Student: An arginine sits on a helix just past the copper-binding cysteines of our target, the copper chaperone CopZ, and a nanobody faces it.

The target sequence is: MKQQFSIEGMSCNHCAARVEETVSALDGVQKVKVNLKKANGTVKFDETKVQSEKICQAINGLGYKAEVI

The starting nanobody is: QVQLQESGGGLVQAGGSLRLSCAASGSLFNILQEGWYRQAPGKQRELVAAILSNGMIVYANSVKGRFTISRDNAANTVYLQMNSLKPEDTAVYYCNVWKRITADYEEDYWGQGTQVTVSS

The two are predicted to dock like this:
Amino acid sequence: MKQQFSIEGMSCNHCAARVEETVSALDGVQKVKVNLKKANGTVKFDETKVQSEKICQAINGLGYKAEVI
Amino acid sequence: QVQLQESGGGLVQAGGSLRLSCAASGSLFNILQEGWYRQAPGKQRELVAAILSNGMIVYANSVKGRFTISRDNAANTVYLQMNSLKPEDTAVYYCNVWKRITADYEEDYWGQGTQVTVSS
Repeated sequence: MKQQFSIEGMSCNHCAARVEETVSALDGVQKVKVNLKKANGTVKFDETKVQSEKICQAINGLGYKAEVI
Repeated sequence: QVQLQESGGGLVQAGGSLRLSCAASGSLFNILQEGWYRQAPGKQRELVAAILSNGMIVYANSVKGRFTISRDNAANTVYLQMNSLKPEDTAVYYCNVWKRITADYEEDYWGQGTQVTVSS
């Protein structure tokens, strides 16, 4: 229920906070931690409610590029 | 620069409905997210609902099934339809636009806020 994502295009801590709050709003997401310097994020989620593809779609919708690692 | 003007707030009894509007003007290019946040006294501002640049809509869990966000692209206006209001929804509601300024820089724009008060 824990997965890491690469997140390209974040340039500031405000960008990272935006990603965290937006992904946290997805139904089934339990915890989000974004690391700006490493350009990644770790997401704890209920895989019966949300899948990694939707998490990527939310991050991409903010203008960043997300991929499962 | 983006200017945002909210309207539609007020006092309503529990179970009632309100519709918030946010009219946007100025430089409306490269918008990545637009939506609504709220802040209750003594609490941090929290995301309520947003429309992302790819059309995806997200809602805070506390409002799912009760609130609906929509956009009128011709009017550059975002709406928040709030149904089945609860006293816990009492807050100042802020319109927000998240916009790309340069390839490496994004910026928030905020309205002045509109008060929503839900009495029991």

How do they meet?

Tutor: Every structure and outcome here is computed, not measured. Numbering runs sequentially along each chain, without an antibody scheme. That arginine, the target's Arg18, touches the binder's Gln33, Tyr37, Asn96, Trp98 and Asp108, while CDR2 lies against the target's Gln57, Ala58 and Gly61. Each design edits the parent, the best binder so far, and edits carry forward only when it becomes the new parent.

Student: What comes of Tyr59 to Asp with Glu106 to Asp?

Tutor: Computed binding is essentially unchanged, so the parent stays. Position 59, in CDR2, only grazes the target's Ala25 either way. In CDR3, the shorter Asp106 keeps the hydrogen bond to the target's Tyr64 and adds packing on Cys15.

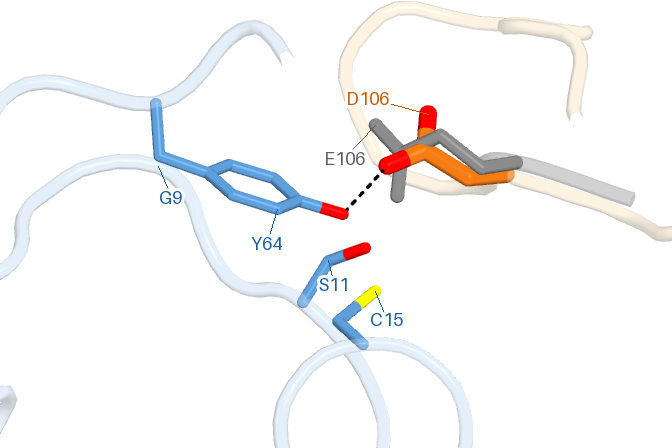
Glu106 to Asp near the target's Cys15 and Tyr64, with the old side chain gray, the new one orange and target residues blue. Only one of the repeated predictions is pictured each time, with dashes for its possible hydrogen bonds; the text goes by what most predictions agree on, which may be fewer bonds.

Student: And Asp104 to Gly with Asp108 to Gly, both in CDR3?

Tutor: This design outperforms in silico and becomes the parent. Position 104 keeps its backbone hydrogen bond to the target's Ser11. Gly108 gives up the aspartate's contacts with the target's His14 and salt bridge to Arg18, but the binder's Glu106 now engages both residues. Perhaps the glycines let the loop settle with a better-placed acid.

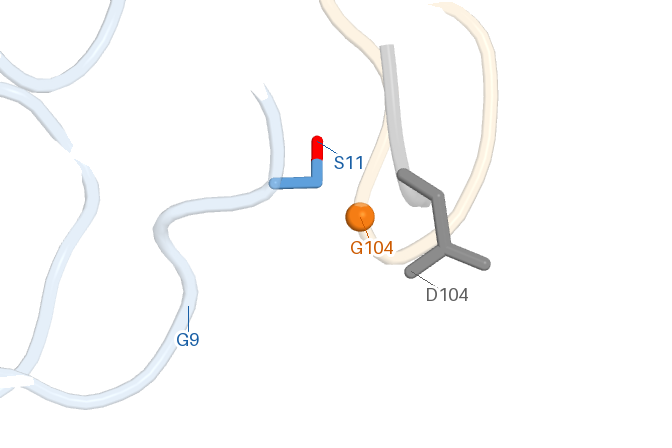
Asp104 to Gly beside the target's Gly9 and Ser11.

Student: What about Trp98 to Leu with Gly104 to Arg?

Tutor: Computed binding drops sharply. Trp98, in CDR3, packs on the target's His14 and Arg18, whereas leucine reaches only Arg18. The binder's Glu106 also loses both residues. Arg104 keeps the backbone bond, so the missing ring is a plausible cause.

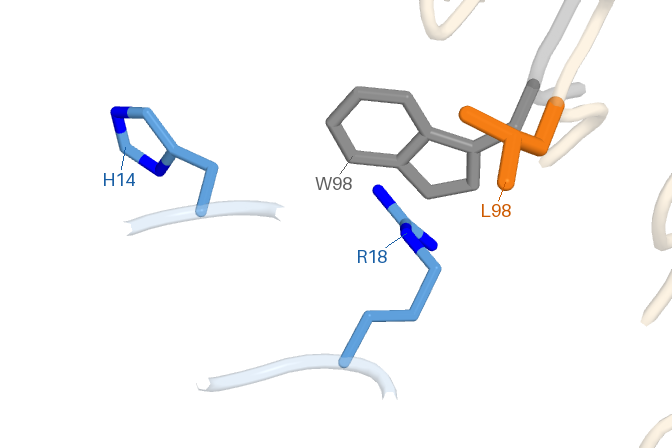
Trp98 to Leu with the target's His14 and Arg18.

Student: Trp98 to Gln with Gly104 to Ala?

Tutor: It underperforms in silico. Glutamine also packs on the target's Arg18 but misses His14, as does the binder's Glu106, though its salt bridge survives. Ala104 keeps the backbone bond.

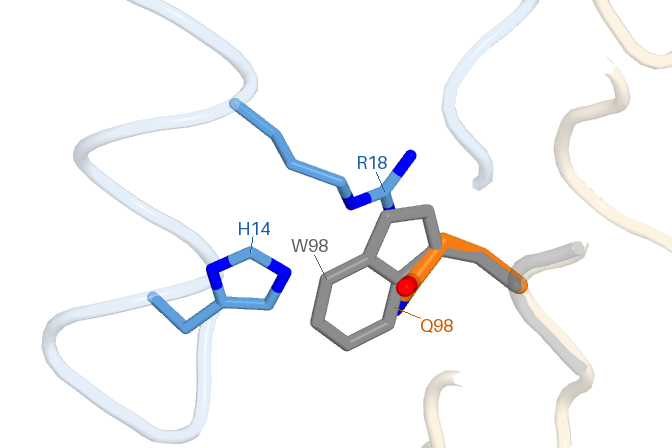
Trp98 to Gln with the target's His14 and Arg18.

Student: How does Leu52 to Thr with Arg100 to Phe fare?

Tutor: It underperforms badly in silico, and its placement is too uncertain to read contacts from. In the parent, CDR2's Leu52 covers the target's Ala58 and Gly61, and CDR3's Arg100 hydrogen-bonds to the Gly63 backbone. Threonine offers less nonpolar surface, and phenylalanine's ring cannot donate that bond.

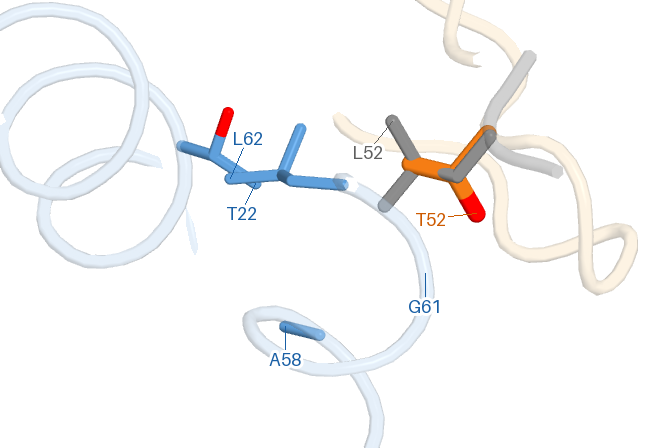
Leu52 to Thr near the target's Ala58, Gly61 and Leu62.

Student: Suppose we take Trp98 to Leu with Glu106 to Thr?

Tutor: Computed binding goes far down. Leu98 again misses the target's His14. Short, neutral Thr106 loses the salt bridge to Arg18 and merely brushes Cys15 and Tyr64.

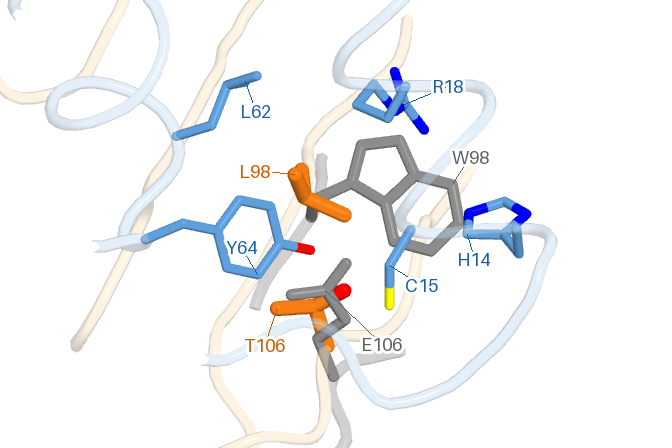
Glu106 to Thr and Trp98 to Leu around the target's His14, Arg18 and Tyr64.

Student: And Trp98 to Leu with Gly104 to His?

Tutor: This underperforms by a wide margin in silico. His104 keeps the backbone bond, but Leu98 misses the target's His14, and the binder's Glu106 releases His14 and Arg18. The recurrence with different partners points toward the leucine, without isolating it.

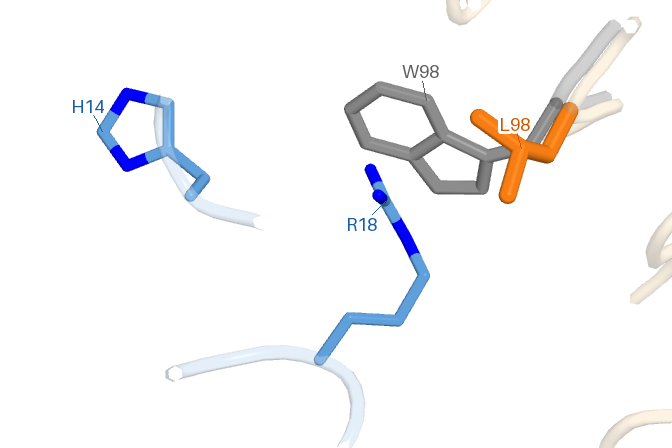
Trp98 to Leu beside the target's His14 and Arg18.

Student: What follows from Asn54 to Gln with Glu106 to Trp?

Tutor: Computed binding falls steeply, with no reliable binding arrangement. CDR2's Asn54 normally hydrogen-bonds to the backbone of the target's Gln57, which a longer amide may overshoot. Tryptophan at 106 removes the charge that pairs with Arg18.

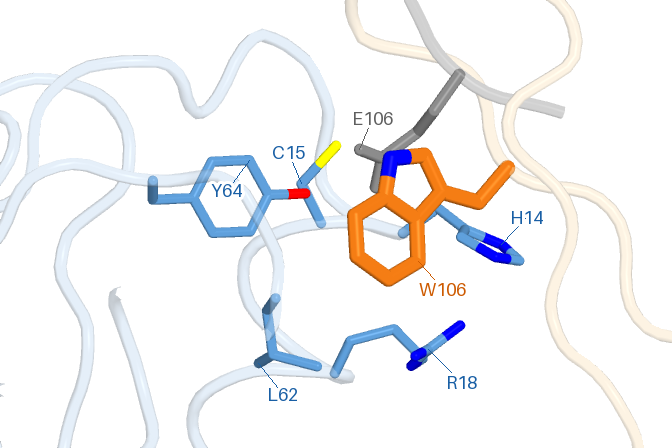
Glu106 to Trp near the target's His14, Arg18 and Tyr64.

Student: Ser53 to Gln, Met56 to Phe and Glu106 to Asp?

Tutor: Together they underperform heavily in silico. In CDR2, Gln53 trades serine's side-chain bond to the target's Gly61 backbone for one to Asn60, and Phe56 packs on Lys54, Gln57 and Ala58 as methionine does. Asp106 holds the target's Arg18 and Tyr64 but loses His14, so reach may matter in this parent.

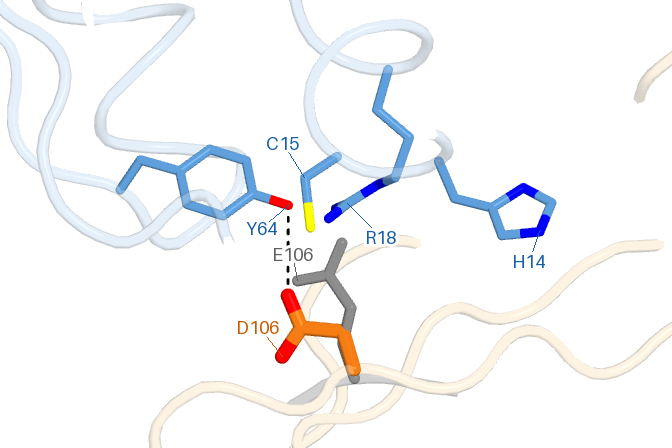
Glu106 to Asp with the target's His14, Cys15, Arg18 and Tyr64.

Student: What of Gln33 to Asn, Leu52 to Thr and Trp98 to Leu?

Tutor: Computed binding goes down greatly, and the docking is uncertain. All the edits shrink contacting side chains, including CDR1's Gln33, which hydrogen-bonds to the target's Arg18 in the parent. They may simply fall short.

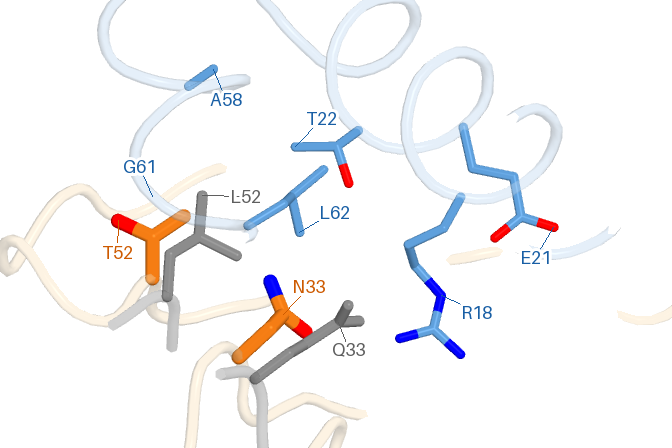
Leu52 to Thr and Gln33 to Asn near the target's Arg18, Ala58 and Gly61.

Student: How about Gln33 to Glu with Trp98 to Tyr?

Tutor: The pair underperforms severely in silico. Tyr98 preserves packing on the target's His14 and Arg18, and Glu33 gains a salt bridge to Arg18. However, the binder's Tyr37 loses the target's Glu21, and its Glu106 loses the backbone bond to His14. The added acid may sit too near Glu21.

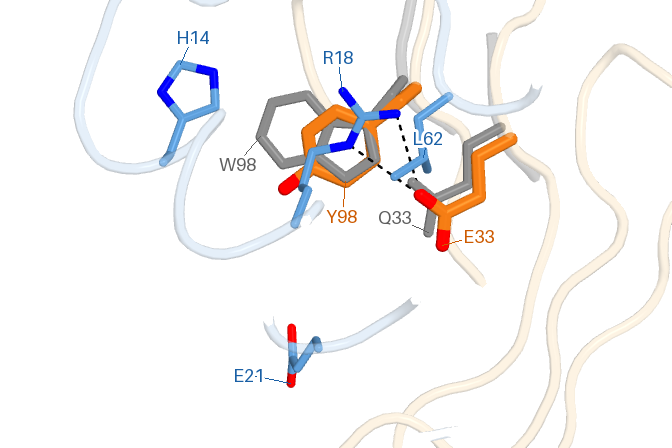
Trp98 to Tyr and Gln33 to Glu near the target's His14, Arg18 and Glu21.

Student: Tyr59 to Glu with Glu106 to Tyr?

Tutor: Computed binding is much lower. Position 59 stays marginal. Tyr106 packs on the target's Cys15 and Tyr64 but lacks glutamate's hydrogen bonds and salt bridge, which packing apparently cannot replace.

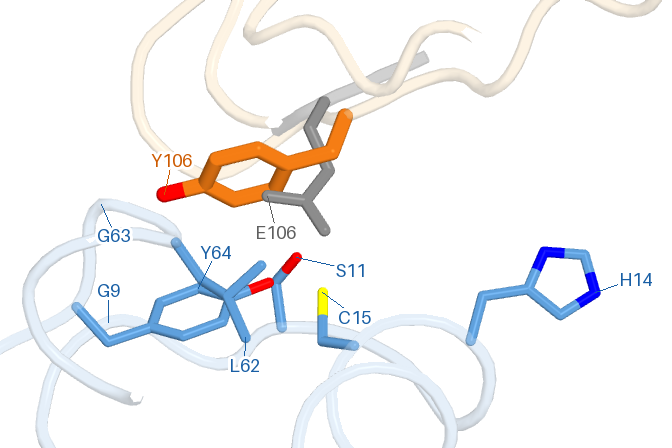
Glu106 to Tyr near the target's His14, Cys15 and Tyr64.

Student: And Gly104 to Asp with Glu106 to Thr?

Tutor: That design underperforms greatly in silico. Thr106 hydrogen-bonds to the target's His14 but loses Arg18 and Tyr64. Asp104 makes only the usual backbone bond, so its charge does not stand in for the glutamate's.

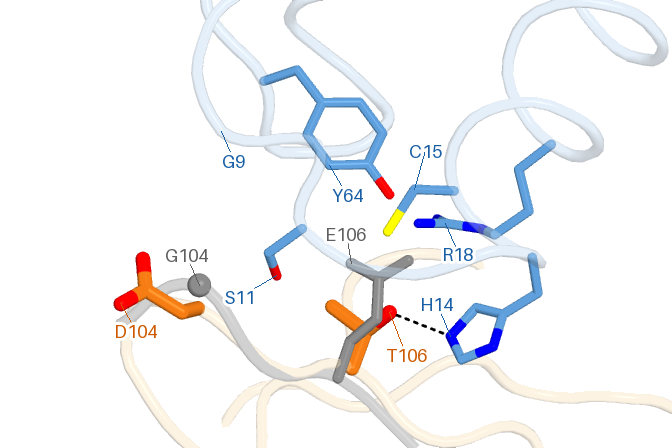
Glu106 to Thr and Gly104 to Asp near the target's Ser11, His14 and Arg18.

Student: What happens with Val58 to Ile and Tyr59 to Ala?

Tutor: Computed binding goes up, and this becomes the parent. In CDR2, Ile58 packs on the target's Thr22 as valine does, and Ala59 still grazes Ala25. Isoleucine may fit more snugly, but the contacts don't explain the gain.

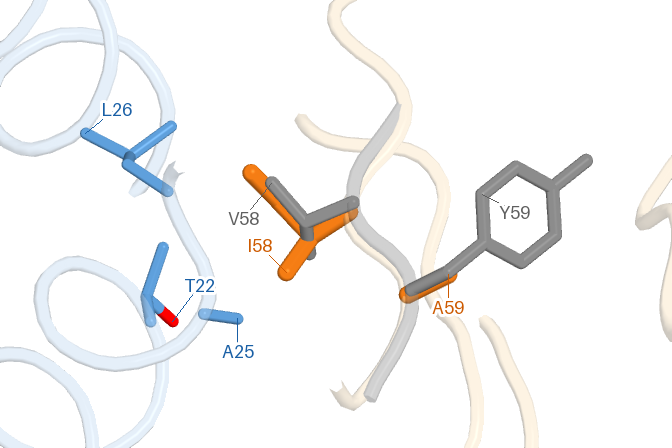
Val58 to Ile and Tyr59 to Ala beside the target's Thr22, Ala25 and Leu26.

Student: Trp98 to Tyr, Ile101 to Leu and Tyr105 to Ser, all in CDR3?

Tutor: The design outperforms in silico and takes over as parent. Tyr98 keeps a ring on the target's His14 and Arg18, while Leu101 and Ser105 make no lasting contact. The binder's Glu106 gains a side-chain hydrogen bond to His14, and its Gly104 lets go of the target's Ser11. No edit earns sole credit, but tyrosine's earlier setback now looks more attributable to Glu33.

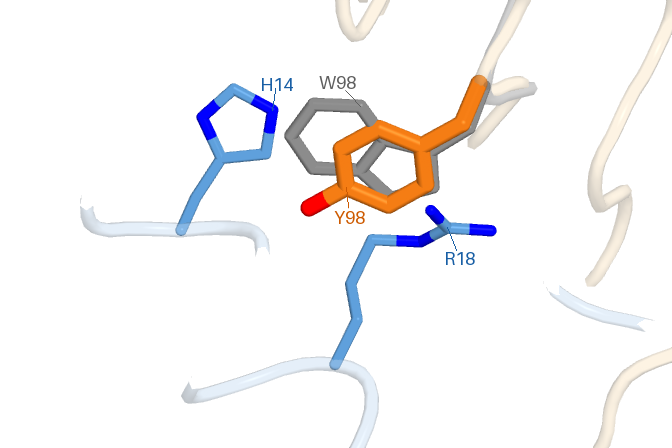
Trp98 to Tyr against the target's His14 and Arg18.

Student: What about Leu52 to His, Met56 to Phe and Glu106 to Trp?

Tutor: Computed binding plunges, and no dependable pose emerges. Histidine brings polarity to where leucine covers the target's Ala58, Gly61 and Leu62, phenylalanine is stiffer than methionine, and tryptophan removes the acid. Any of these could contribute.

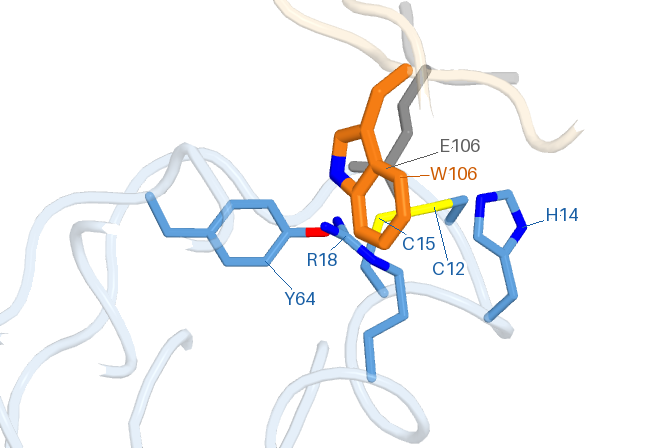
Glu106 to Trp, laid onto the parent's pose, near the target's His14, Arg18 and Tyr64.

Student: Leu52 to Gln, Ser53 to Arg and Arg100 to Gly?

Tutor: In silico, it underperforms by a long way. Gln52 hydrogen-bonds to the target's Ala58 backbone but loses Leu62. Arg53 abandons serine's bonds to the target's Gly61, and Gly100 loses the bond to Gly63. Releasing this stretch of backbone is probably costly.

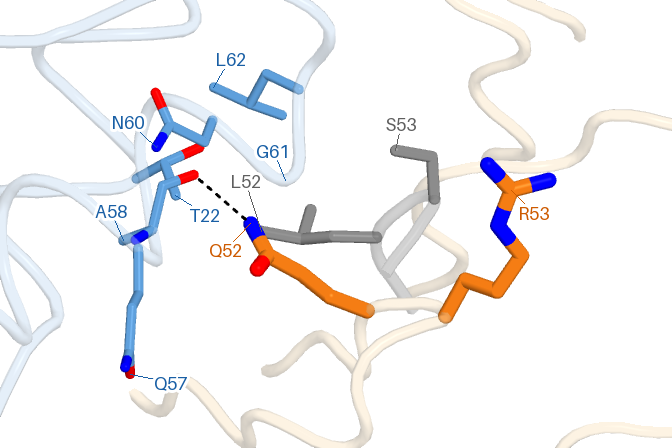
Leu52 to Gln and Ser53 to Arg near the target's Ala58, Gly61 and Leu62.

Student: And Ala59 to Tyr, Tyr98 to Trp and Ser105 to Ile?

Tutor: Computed binding goes down. Tyr59 and Ile105 barely reach the target, and Trp98 packs on the same residues as tyrosine. The binder's Gly104 regains the target's Ser11 while its Glu106 loses the hydrogen bond to His14, suggesting that the His14 bond is worth more.

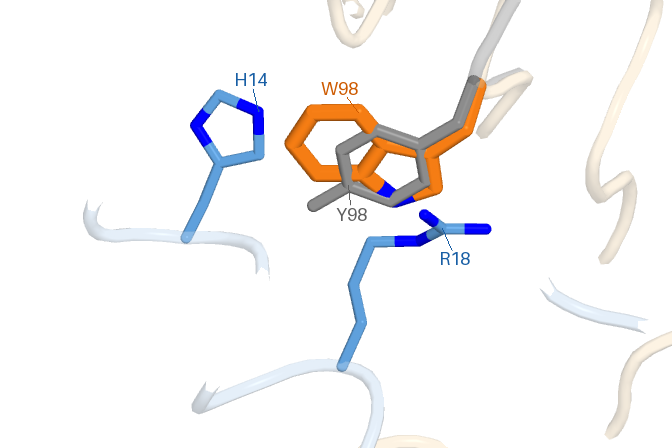
Tyr98 to Trp with the target's His14 and Arg18.

Student: How does Ile58 to Leu with Tyr98 to Ser do?

Tutor: It underperforms markedly in silico. Leu58 still packs on the target's Thr22. Ser98 hydrogen-bonds to Arg18 but loses the ring's packing there and on His14, and the binder's Tyr37 and Leu47 stop packing on the target's Glu21.

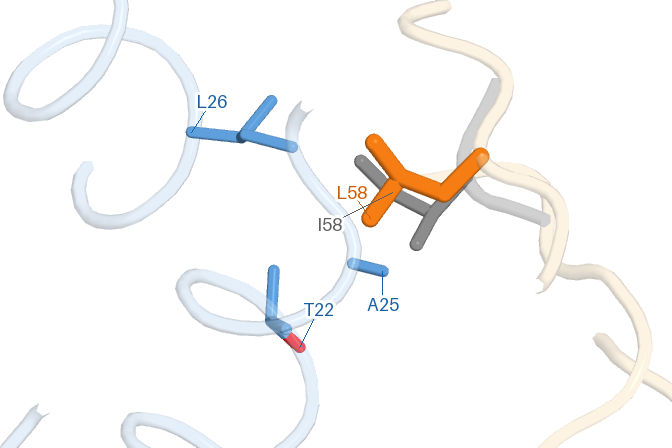
Ile58 to Leu beside the target's Thr22, Ala25 and Leu26.

Student: Which design is best overall?

Tutor: The current parent, which far outperforms the start in silico and has a confidently predicted interface. It carries Val58 to Ile, Tyr59 to Ala, Trp98 to Tyr, Ile101 to Leu, Asp104 to Gly, Tyr105 to Ser and Asp108 to Gly.

Its sequence is: QVQLQESGGGLVQAGGSLRLSCAASGSLFNILQEGWYRQAPGKQRELVAAILSNGMIIAANSVKGRFTISRDNAANTVYLQMNSLKPEDTAVYYCNVYKRLTAGSEEGYWGQGTQVTVSS

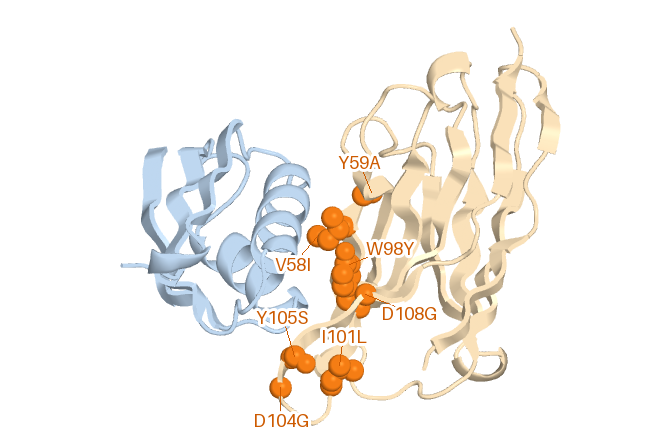
The whole final complex, with the target pale blue, the binder pale orange and side chains that differ from the start as orange spheres.

Student: So what does this target want from a binder?

Tutor: The predictions favor surrounding the target's His14 and Arg18 with an aromatic ring at binder position 98 and a glutamate at 106, which also reaches the target's Tyr64. Neutral Gln33 supports Arg18, and the binder's Tyr37 meets the target's Glu21.

They also favor nonpolar Leu52, Met56 and Ile58 against the target's helices, with Ser53, Asn54 and Arg100 hydrogen-bonding to its backbone. Small residues suit binder positions 59, 104, 105 and 108.

Because the edits come in groups, the cautions are inferences: avoid losing the ring at 98 or the acid at 106, adding an acid at 33, making 52 polar, or enlarging 53 and 54.